# Changing an antibody Fv against a PqqD family chaperone

The target is a lasso peptide biosynthesis PqqD family chaperone from an Anaerolineae bacterium.

Target sequence: MLSENTIVVAGKEQIATEMGDDVVILGLKTGAYYGLSEVGASIWKSIQQPISISQIREVIMDEYEIDADQCTQDILELLERLTAEGLVDVQNNEAGA

Starting heavy and light chains, each numbered sequentially: VH: QVQLVQSGAEVKKPGSSVKVSCKASGGNFSFFVISWVRQAPGQGLEWMGGILVLLGTANYAQKFQGRVTITADESTSTAYMELSSLRSEDTAVYYCARLLHYIEYGKWFDVWGQGTMVTVSS VL: QSVLTQPPSVSGAPGQRVTISCTGGNSNIGGGGFVHWYQQLPGAAPKLLIYGNNKRPSGVPDRFSGSQSGTSASLAITGLQADDEADYYCQSSESSGSVFFFGGGTQLTVL

Computed backbone of the complex, before any changes:
Amino acid sequence: MLSENTIVVAGKEQIATEMGDDVVILGLKTGAYYGLSEVGASIWKSIQQPISISQIREVIMDEYEIDADQCTQDILELLERLTAEGLVDVQNNEAGA
Amino acid sequence: QVQLVQSGAEVKKPGSSVKVSCKASGGNFSFFVISWVRQAPGQGLEWMGGILVLLGTANYAQKFQGRVTITADESTSTAYMELSSLRSEDTAVYYCARLLHYIEYGKWFDVWGQGTMVTVSS
Amino acid sequence: QSVLTQPPSVSGAPGQRVTISCTGGNSNIGGGGFVHWYQQLPGAAPKLLIYGNNKRPSGVPDRFSGSQSGTSASLAITGLQADDEADYYCQSSESSGSVFFFGGGTQLTVL
Repeated sequence: MLSENTIVVAGKEQIATEMGDDVVILGLKTGAYYGLSEVGASIWKSIQQPISISQIREVIMDEYEIDADQCTQDILELLERLTAEGLVDVQNNEAGA
Repeated sequence: QVQLVQSGAEVKKPGSSVKVSCKASGGNFSFFVISWVRQAPGQGLEWMGGILVLLGTANYAQKFQGRVTITADESTSTAYMELSSLRSEDTAVYYCARLLHYIEYGKWFDVWGQGTMVTVSS
Repeated sequence: QSVLTQPPSVSGAPGQRVTISCTGGNSNIGGGGFVHWYQQLPGAAPKLLIYGNNKRPSGVPDRFSGSQSGTSASLAITGLQADDEADYYCQSSESSGSVFFFGGGTQLTVL
């Protein structure tokens, strides 16, 4: 379960490049490519080093005029989808969980 | 603005093969996924397969496995679909289309070629 | 037999609202699969109309809208115009795979 204190980072088995305001990701494990646009691309850029979800929200709200609750929900939803594709590692797991 | 332009109409005999080309302009072709979709006269759309150009990896609908080969040539920005052992039931318009996959929105075909009519008759 | 089911035809008068349904199952639309819509004018290639359930690409007027609920999706066209007379296809994929499905298509007639 992802929380505001959860630390995430982009997985290592991928290659990503910027295409305009978008990000294109090649998943090396899946052999598939994935696009991210607008806020999704900014979130991806923020997770290239370990970062908490609350810190991602600060970065996004500095860049976009967006409601804080909506921003948090958008971040959580995107990270869940990226994790399901094997593109994100969750590092701040609770001990013994 | 990406455009896909296909080769011209073909008339083929049963048992022969056809190879349709799809030339891309605009964008970065190496990052395209090009799919092939056919439409028999008066019928709907049927996905046949596609190729991720950068890796040269193709996947195919089960119905066409073994008869269809999809390739791409980065130097000419052109994708190809070859369908072998043609039957009259393969008479259709064949489209190439670019597949987009965005985490936020799913997988869809945003740009389509004009179509190539392939007629299989004796 | 199409995995996604659409009515074969719908009709409406100019200015009216019509809807076109697209019904799938739990392995696609009902499993979090996105639905996309294409317009095919007579003699033309399909053209993207709606993606990601309800997003419009640039150049598509806002009288076209999409929605999804449960195992079904819907395309709505308001302010119906003669130029809307076309075939309309929904498209999705398996929630867990790379296989793509088109609906059987719906012929829209403007009376």

Nothing here was measured at the bench: every structure and every effect on binding is a model's prediction.

## Trial 1: heavy H to Y at position 101, heavy E to D at 104, light S to P at 95

Q: What follows from changing CDR-H3 and CDR-L3 together?

A: A large predicted loss. In the starting design, heavy H101 packs on target Y34 and hydrogen-bonds to the backbone of target Y33 and G35. Heavy E104 lies against target L36 and L78 and bonds to the backbone of target S37, while light S95 makes no steady contact. The variant cannot be placed reliably, so the cause is unclear.

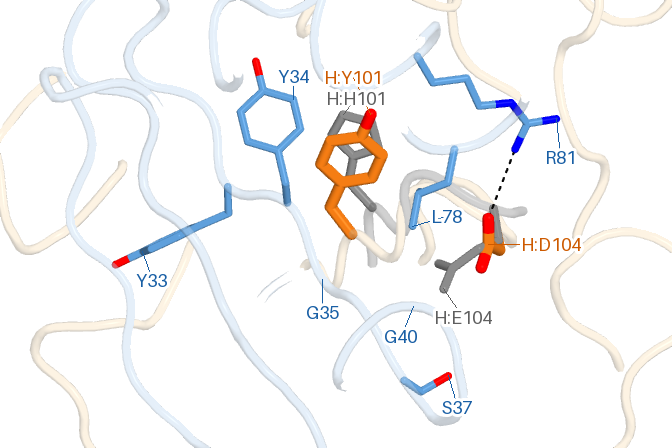
Heavy H to Y at 101 and E to D at 104 near target Y33, Y34 and S37, with old side chains gray, new ones orange and target residues blue. Here and below, any dashes link polar atoms that lie close in one sampled model; some don't hold up in repeat predictions, and the text doesn't count them.

## Trial 2: heavy V to D at position 33, H to L at 101

Q: How do an acid in CDR-H1 and a leucine in CDR-H3 fare?

A: The variant is a poorer predicted binder. Heavy L101 keeps the packing on target Y34 and the backbone bond to G35, but leucine's nonpolar side chain cannot bond to target Y33, which may matter. Heavy position 33 loses its faint contact with that tyrosine, while heavy L52 gains packing on target G31 and A32.

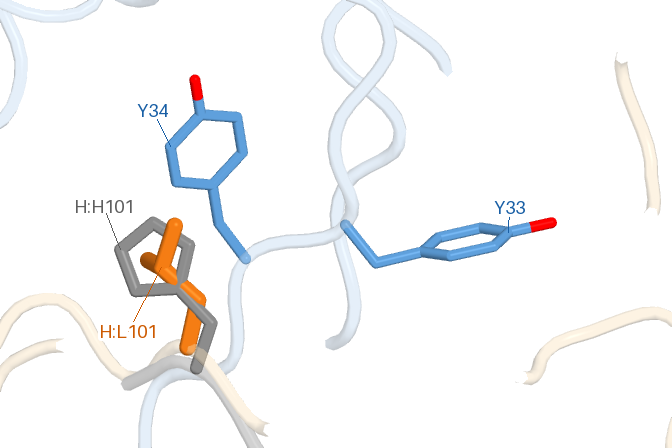
Heavy H to L at 101 beside target Y33 and Y34.

## Trial 3: heavy H to L at position 101, E to D at 104

Q: What if that leucine comes with a shorter acid?

A: The predicted loss is large. Both changes alter residues that grip the target's Y33–S37 stretch, and no dependable pose remains to show which contacts give way.

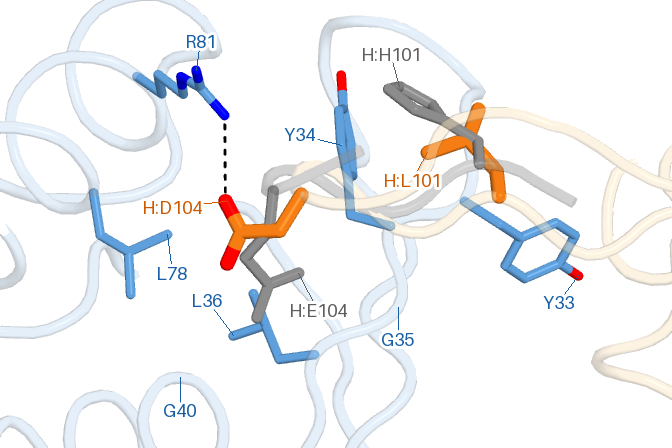
Heavy H to L at 101 and E to D at 104 near target Y34, G35 and L36.

## Trial 4: heavy F to M at position 32, L to K at 100, E to D at 104

Q: How does the shorter acid do alongside methionine and lysine?

A: This is a far poorer predicted binder, with no trustworthy pose. Heavy F32 and L100 have no steady target contacts to lose. Replacing them might disturb the loops, but that cannot be separated from the change at heavy 104.

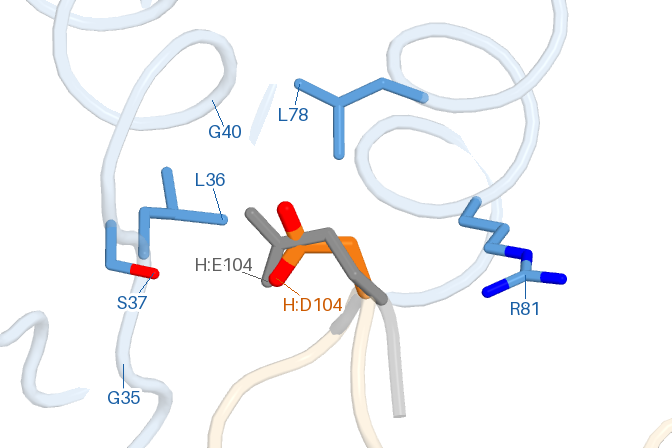
Heavy E to D at 104 near target L36, S37 and L78.

## Trial 5: heavy V to D at position 33, H to F at 101, E to D at 104

Q: Can phenylalanine stand in for histidine, with aspartates added?

A: The combination brings a large predicted loss. Phenylalanine keeps a ring to offer target Y34 but lacks histidine's hydrogen-bonding nitrogens. With the binder's placement uncertain, no single change can be blamed.

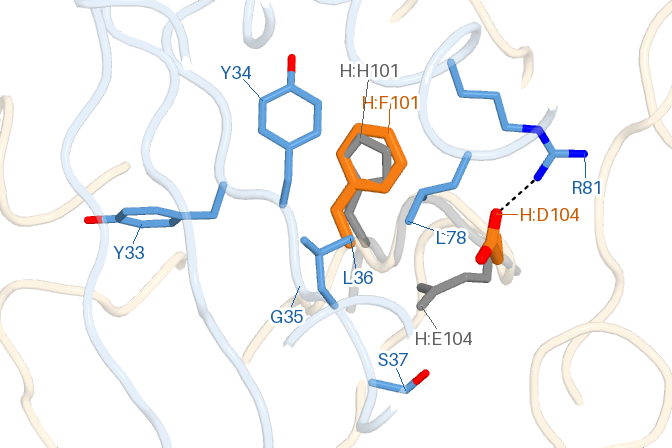
Heavy H to F at 101 and E to D at 104 near target Y33, Y34 and L36.

## Trial 6: heavy L to I at position 52, light G to N at 33

Q: What comes of changing CDR-H2 and CDR-L1?

A: A much poorer predicted binder, without a reliable pose. Heavy L52 originally packs on target Y33, and light G33 has no steady contact. Isoleucine is just as hydrophobic as leucine but branches nearer the backbone, so it may fit differently.

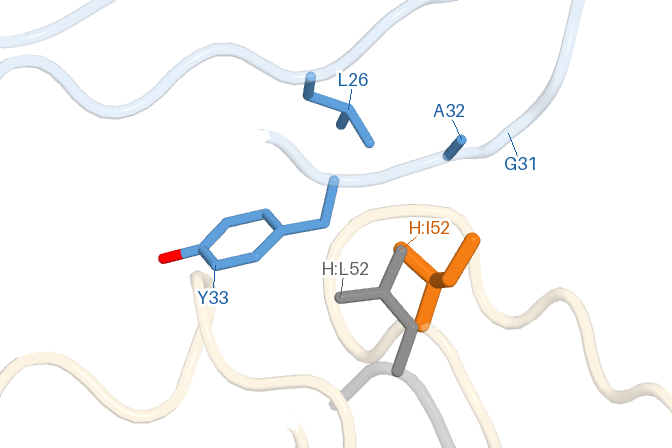
Heavy L to I at 52 near target G31, A32 and Y33.

## Trial 7: heavy F to H at position 32, L to I at 52

Q: And if the isoleucine is paired with a CDR-H1 change?

A: Again the predicted loss is large and the pose uncertain. Heavy F32 makes no steady contact, so suspicion falls on the isoleucine shared with trial 6, though it is not tested alone.

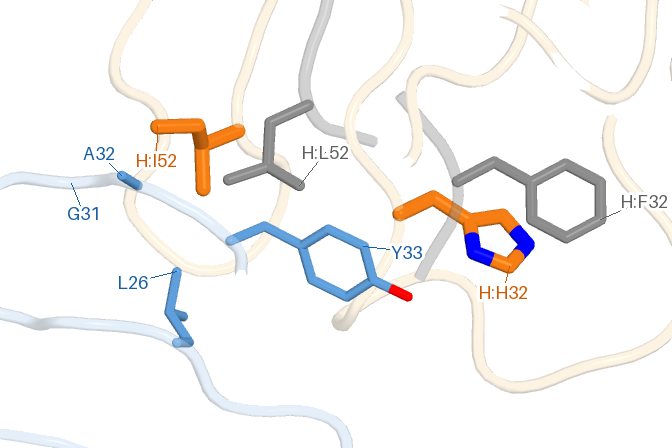
Heavy L to I at 52 and F to H at 32, with target G31, A32 and Y33.

## Trial 8: heavy L to N at position 52, L to I at 55, Y to W at 102

Q: What does a larger CDR-H3 ring do, together with an altered CDR-H2?

A: The result is a predicted loss. Heavy W102 keeps tyrosine's packing on target D22, G35, L36 and S37, but not its hydrogen bond to D22. Heavy N52 trades packing on target Y33 for a bond to the G31 backbone, and heavy position 55 shifts from target G31 to T30. Heavy H101 gains packing on target E85 and loses its Y33 bond. The new contacts apparently do not make up for the old.

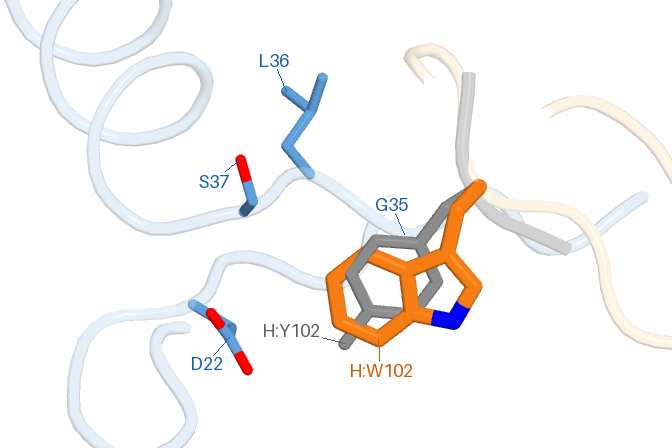
Heavy Y to W at 102 beside target D22, G35, L36 and S37.

## Trial 9: heavy E to D at position 104, Y to L at 105

Q: What happens when neighboring CDR-H3 side chains both shrink?

A: The design is a better predicted binder and becomes the running best. Heavy D104 gives up target L78, keeps L36 and the S37 backbone bond, and adds a bond to the S37 side chain. The shorter acid seems well placed for this serine. Heavy L105 only grazes target S37, as tyrosine did, and heavy H101 loses its bond to target Y33. Since D104 also appears in heavy losses, its value probably depends on its neighbors.

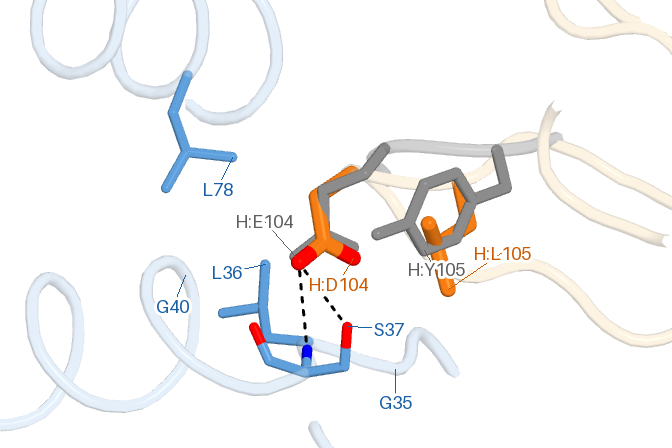
Heavy E to D at 104 and Y to L at 105 near target L36, S37 and L78.

## Trial 10: heavy F to H at position 32, heavy V to D at 33, light G to N at 33

Q: What do more polar residues in CDR-H1 and CDR-L1 bring?

A: A predicted gain, and these changes join the running best. None of these positions contacts the target steadily, before or after. Heavy D104 adds packing on target S37, which could reflect an indirect adjustment of the loops, but the contacts do not really explain the gain.

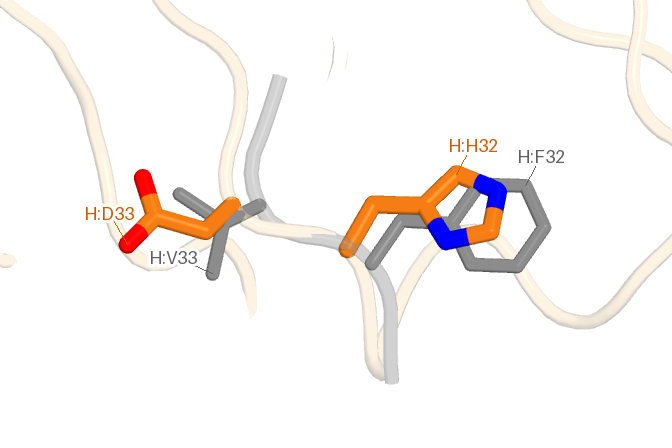
Heavy F to H at 32 and V to D at 33, with no target residue near enough to draw.

## Trial 11: heavy L to G at position 52, L to S at 55, L to W at 105

Q: What if CDR-H2 loses bulk while CDR-H3 gains it?

A: This makes a far poorer predicted binder. In the running best, heavy L52 packs on target A32 and heavy L55 on target G31. Glycine loses that contact, and serine merely brushes target T30 and G31. Heavy W105 packs on target S37, while heavy D104 stops doing so. The small residues probably leave too little surface against the target.

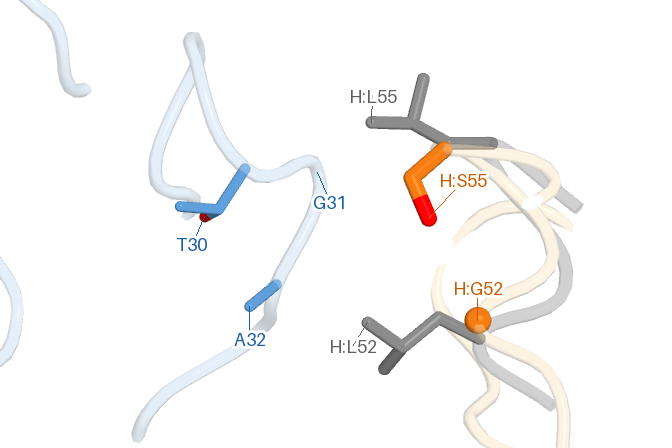
Heavy L to S at 55 and L to G at 52 near target T30, G31 and A32.

## Trial 12: heavy H to V at position 101, L to T at 105

Q: How do small, branched side chains fare in CDR-H3?

A: They bring a large predicted loss, and no pose holds. Valine removes the ring that lies on target Y34, while threonine replaces a leucine that hardly reaches target S37. Branching beside the backbone might also reshape the loop.

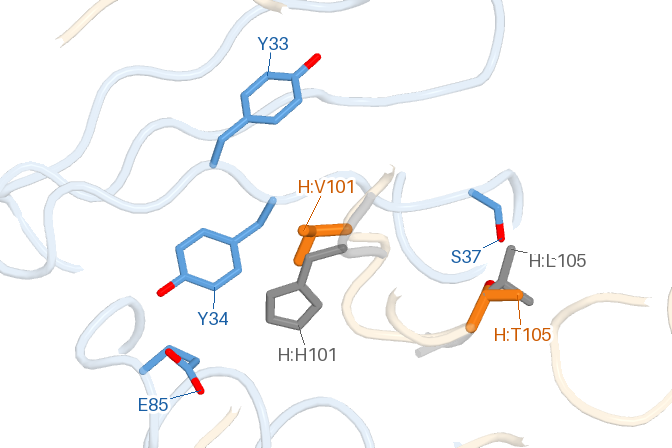
Heavy H to V at 101 and L to T at 105 near target Y34 and S37.

## Trial 13: heavy L to I at position 55, Y to F at 102

Q: What is the effect of these conservative changes?

A: A poorer predicted binder. Heavy I55 still packs on target G31, and heavy F102 keeps the ring's packing. Without the hydroxyl, however, the bond to target D22 disappears, and heavy I103 also loses target L78. As in trial 8, the D22 bond looks valuable, although both trials also carry heavy I55.

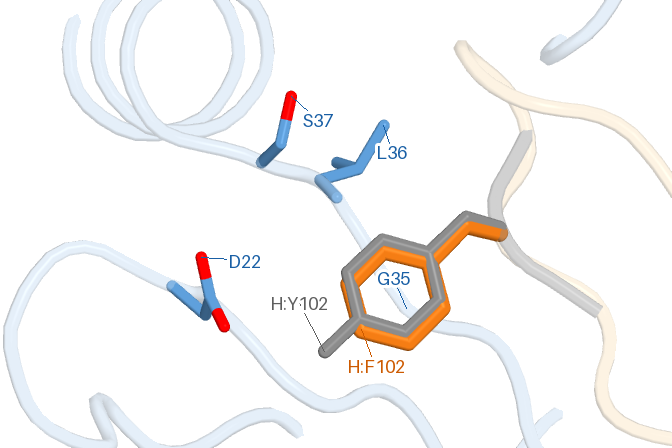
Heavy Y to F at 102 beside target D22, G35, L36 and S37.

## Trial 14: heavy L to V at position 52, light F to Y at 34

Q: How does a shorter CDR-H2 residue combine with a hydroxyl in CDR-L1?

A: The pair gives a predicted loss. Heavy V52 leaves target A32 and only skims G31. Light F34 packs on R81 in a target helix, whereas tyrosine scarcely reaches it. Either loosened contact could be responsible.

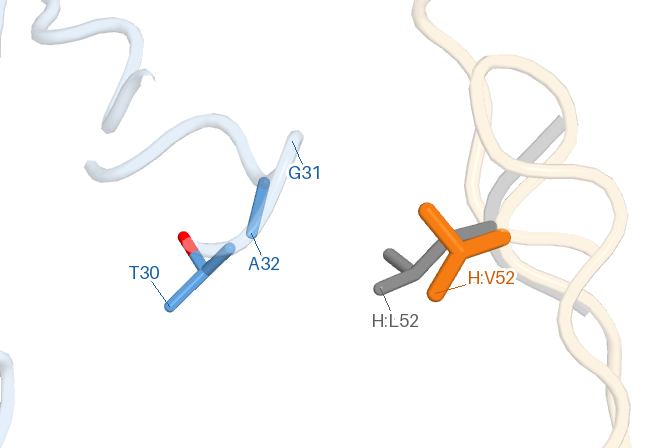
Heavy L to V at 52 near target T30, G31 and A32.

## Trial 15: heavy Y to T at position 102, light F to Y at 34

Q: Can threonine replace the CDR-H3 tyrosine, alongside the same light change?

A: This variant is a much poorer predicted binder and has no reliable pose. Threonine has a hydroxyl, but probably lacks the reach to bond to target D22 and the surface to cover target G35–S37.

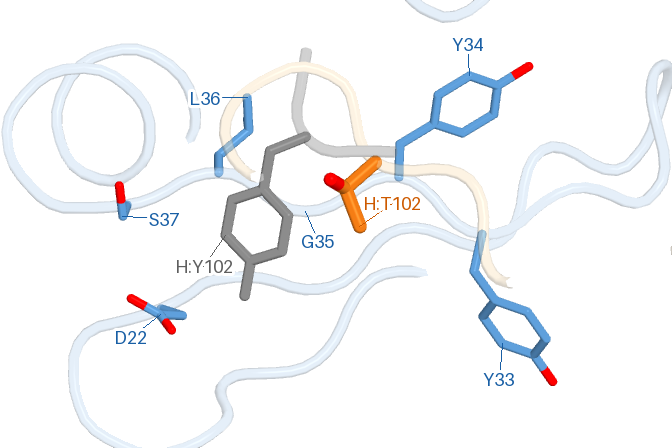
Heavy Y to T at 102 near target D22, G35, L36 and S37.

## Trial 16: heavy L to I at position 52, light F to Y at 34

Q: What does isoleucine do in this pairing?

A: A predicted loss results. Heavy I52 loses target A32 and lightly touches T30 and G31, while light Y34 again has little contact with target R81. The echo of trial 14 suggests that leucine's shape matters beyond its hydrophobicity, though the light change may share the blame.

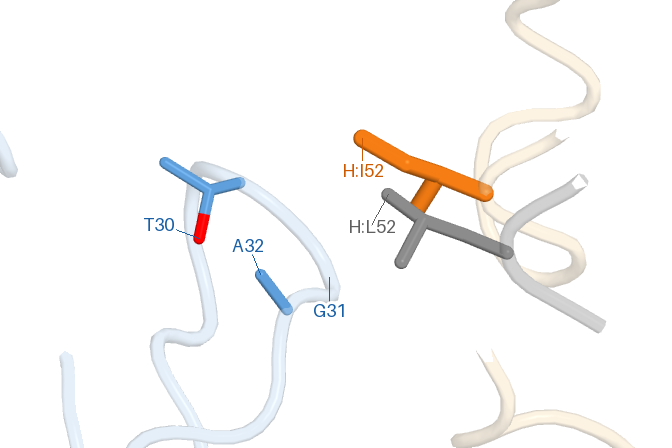
Heavy L to I at 52 near target T30, G31 and A32.

## Trial 17: heavy D to E at position 104, L to I at 105

Q: What if glutamate returns, with isoleucine beside it?

A: The predicted loss is large, and the pose becomes uncertain. Lengthening the acid may upset the bonds from heavy D104 to target S37. Yet glutamate is accommodated in the starting design, so isoleucine or the surrounding changes may matter too.

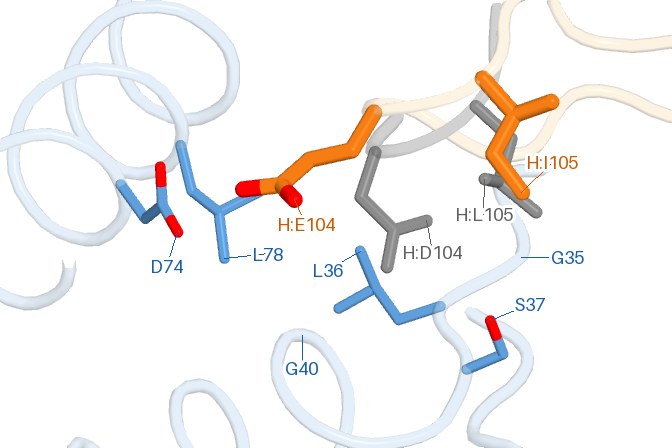
Heavy D to E at 104 and L to I at 105 near target L36, S37 and L78.

## The overall best

The design from trial 10 is the overall best, a far better predicted binder than the start, with a confidently modelled interface. It carries heavy H32, D33, D104 and L105, and light N33.

Final sequences: VH: QVQLVQSGAEVKKPGSSVKVSCKASGGNFSFHDISWVRQAPGQGLEWMGGILVLLGTANYAQKFQGRVTITADESTSTAYMELSSLRSEDTAVYYCARLLHYIDLGKWFDVWGQGTMVTVSS VL: QSVLTQPPSVSGAPGQRVTISCTGGNSNIGGGNFVHWYQQLPGAAPKLLIYGNNKRPSGVPDRFSGSQSGTSASLAITGLQADDEADYYCQSSESSGSVFFFGGGTQLTVL

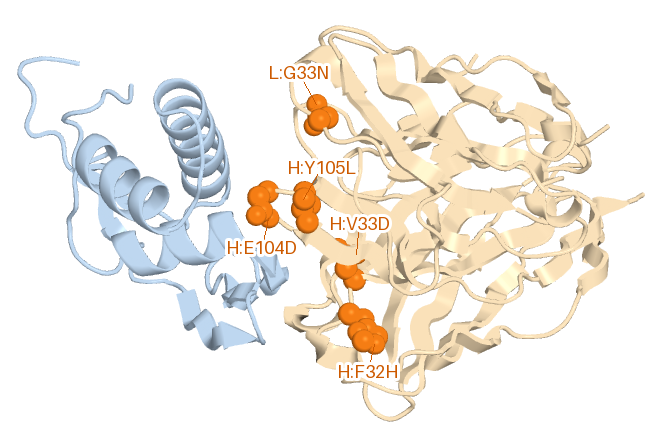
The whole final complex, with the target pale blue, the binder pale orange and side chains that differ from the start as orange spheres.

## What this target wants

The predictions favor a CDR-H3 that pairs with the target's Y33–L36 strand, with heavy H101 and I103 bonding backbone to backbone with target G35. They favor histidine at heavy 101 against target Y34, and tyrosine at heavy 102, whose ring packs while its hydroxyl can reach target D22. Heavy I103, never varied, supplies a hydrophobic side chain between target Y34 and L36 and the helix bearing L78, R81 and L82. At heavy 104, aspartate bonding to target S37 is favored when leucine follows it.

Around this core, the models prefer leucines at heavy 52 and 55 against target A32 and G31, and phenylalanine at light 34 against target R81. Heavy F31 also packs on target Y33, and the light G32 backbone bonds to target R81. Polar residues at heavy 32 and 33 and light 33 are favored as a set.

The predictions argue against replacing heavy H101 or Y102, shrinking or reshaping the CDR-H2 leucines, and adding a hydroxyl to light F34. Every trial combines changes, so these preferences are inferred from combinations.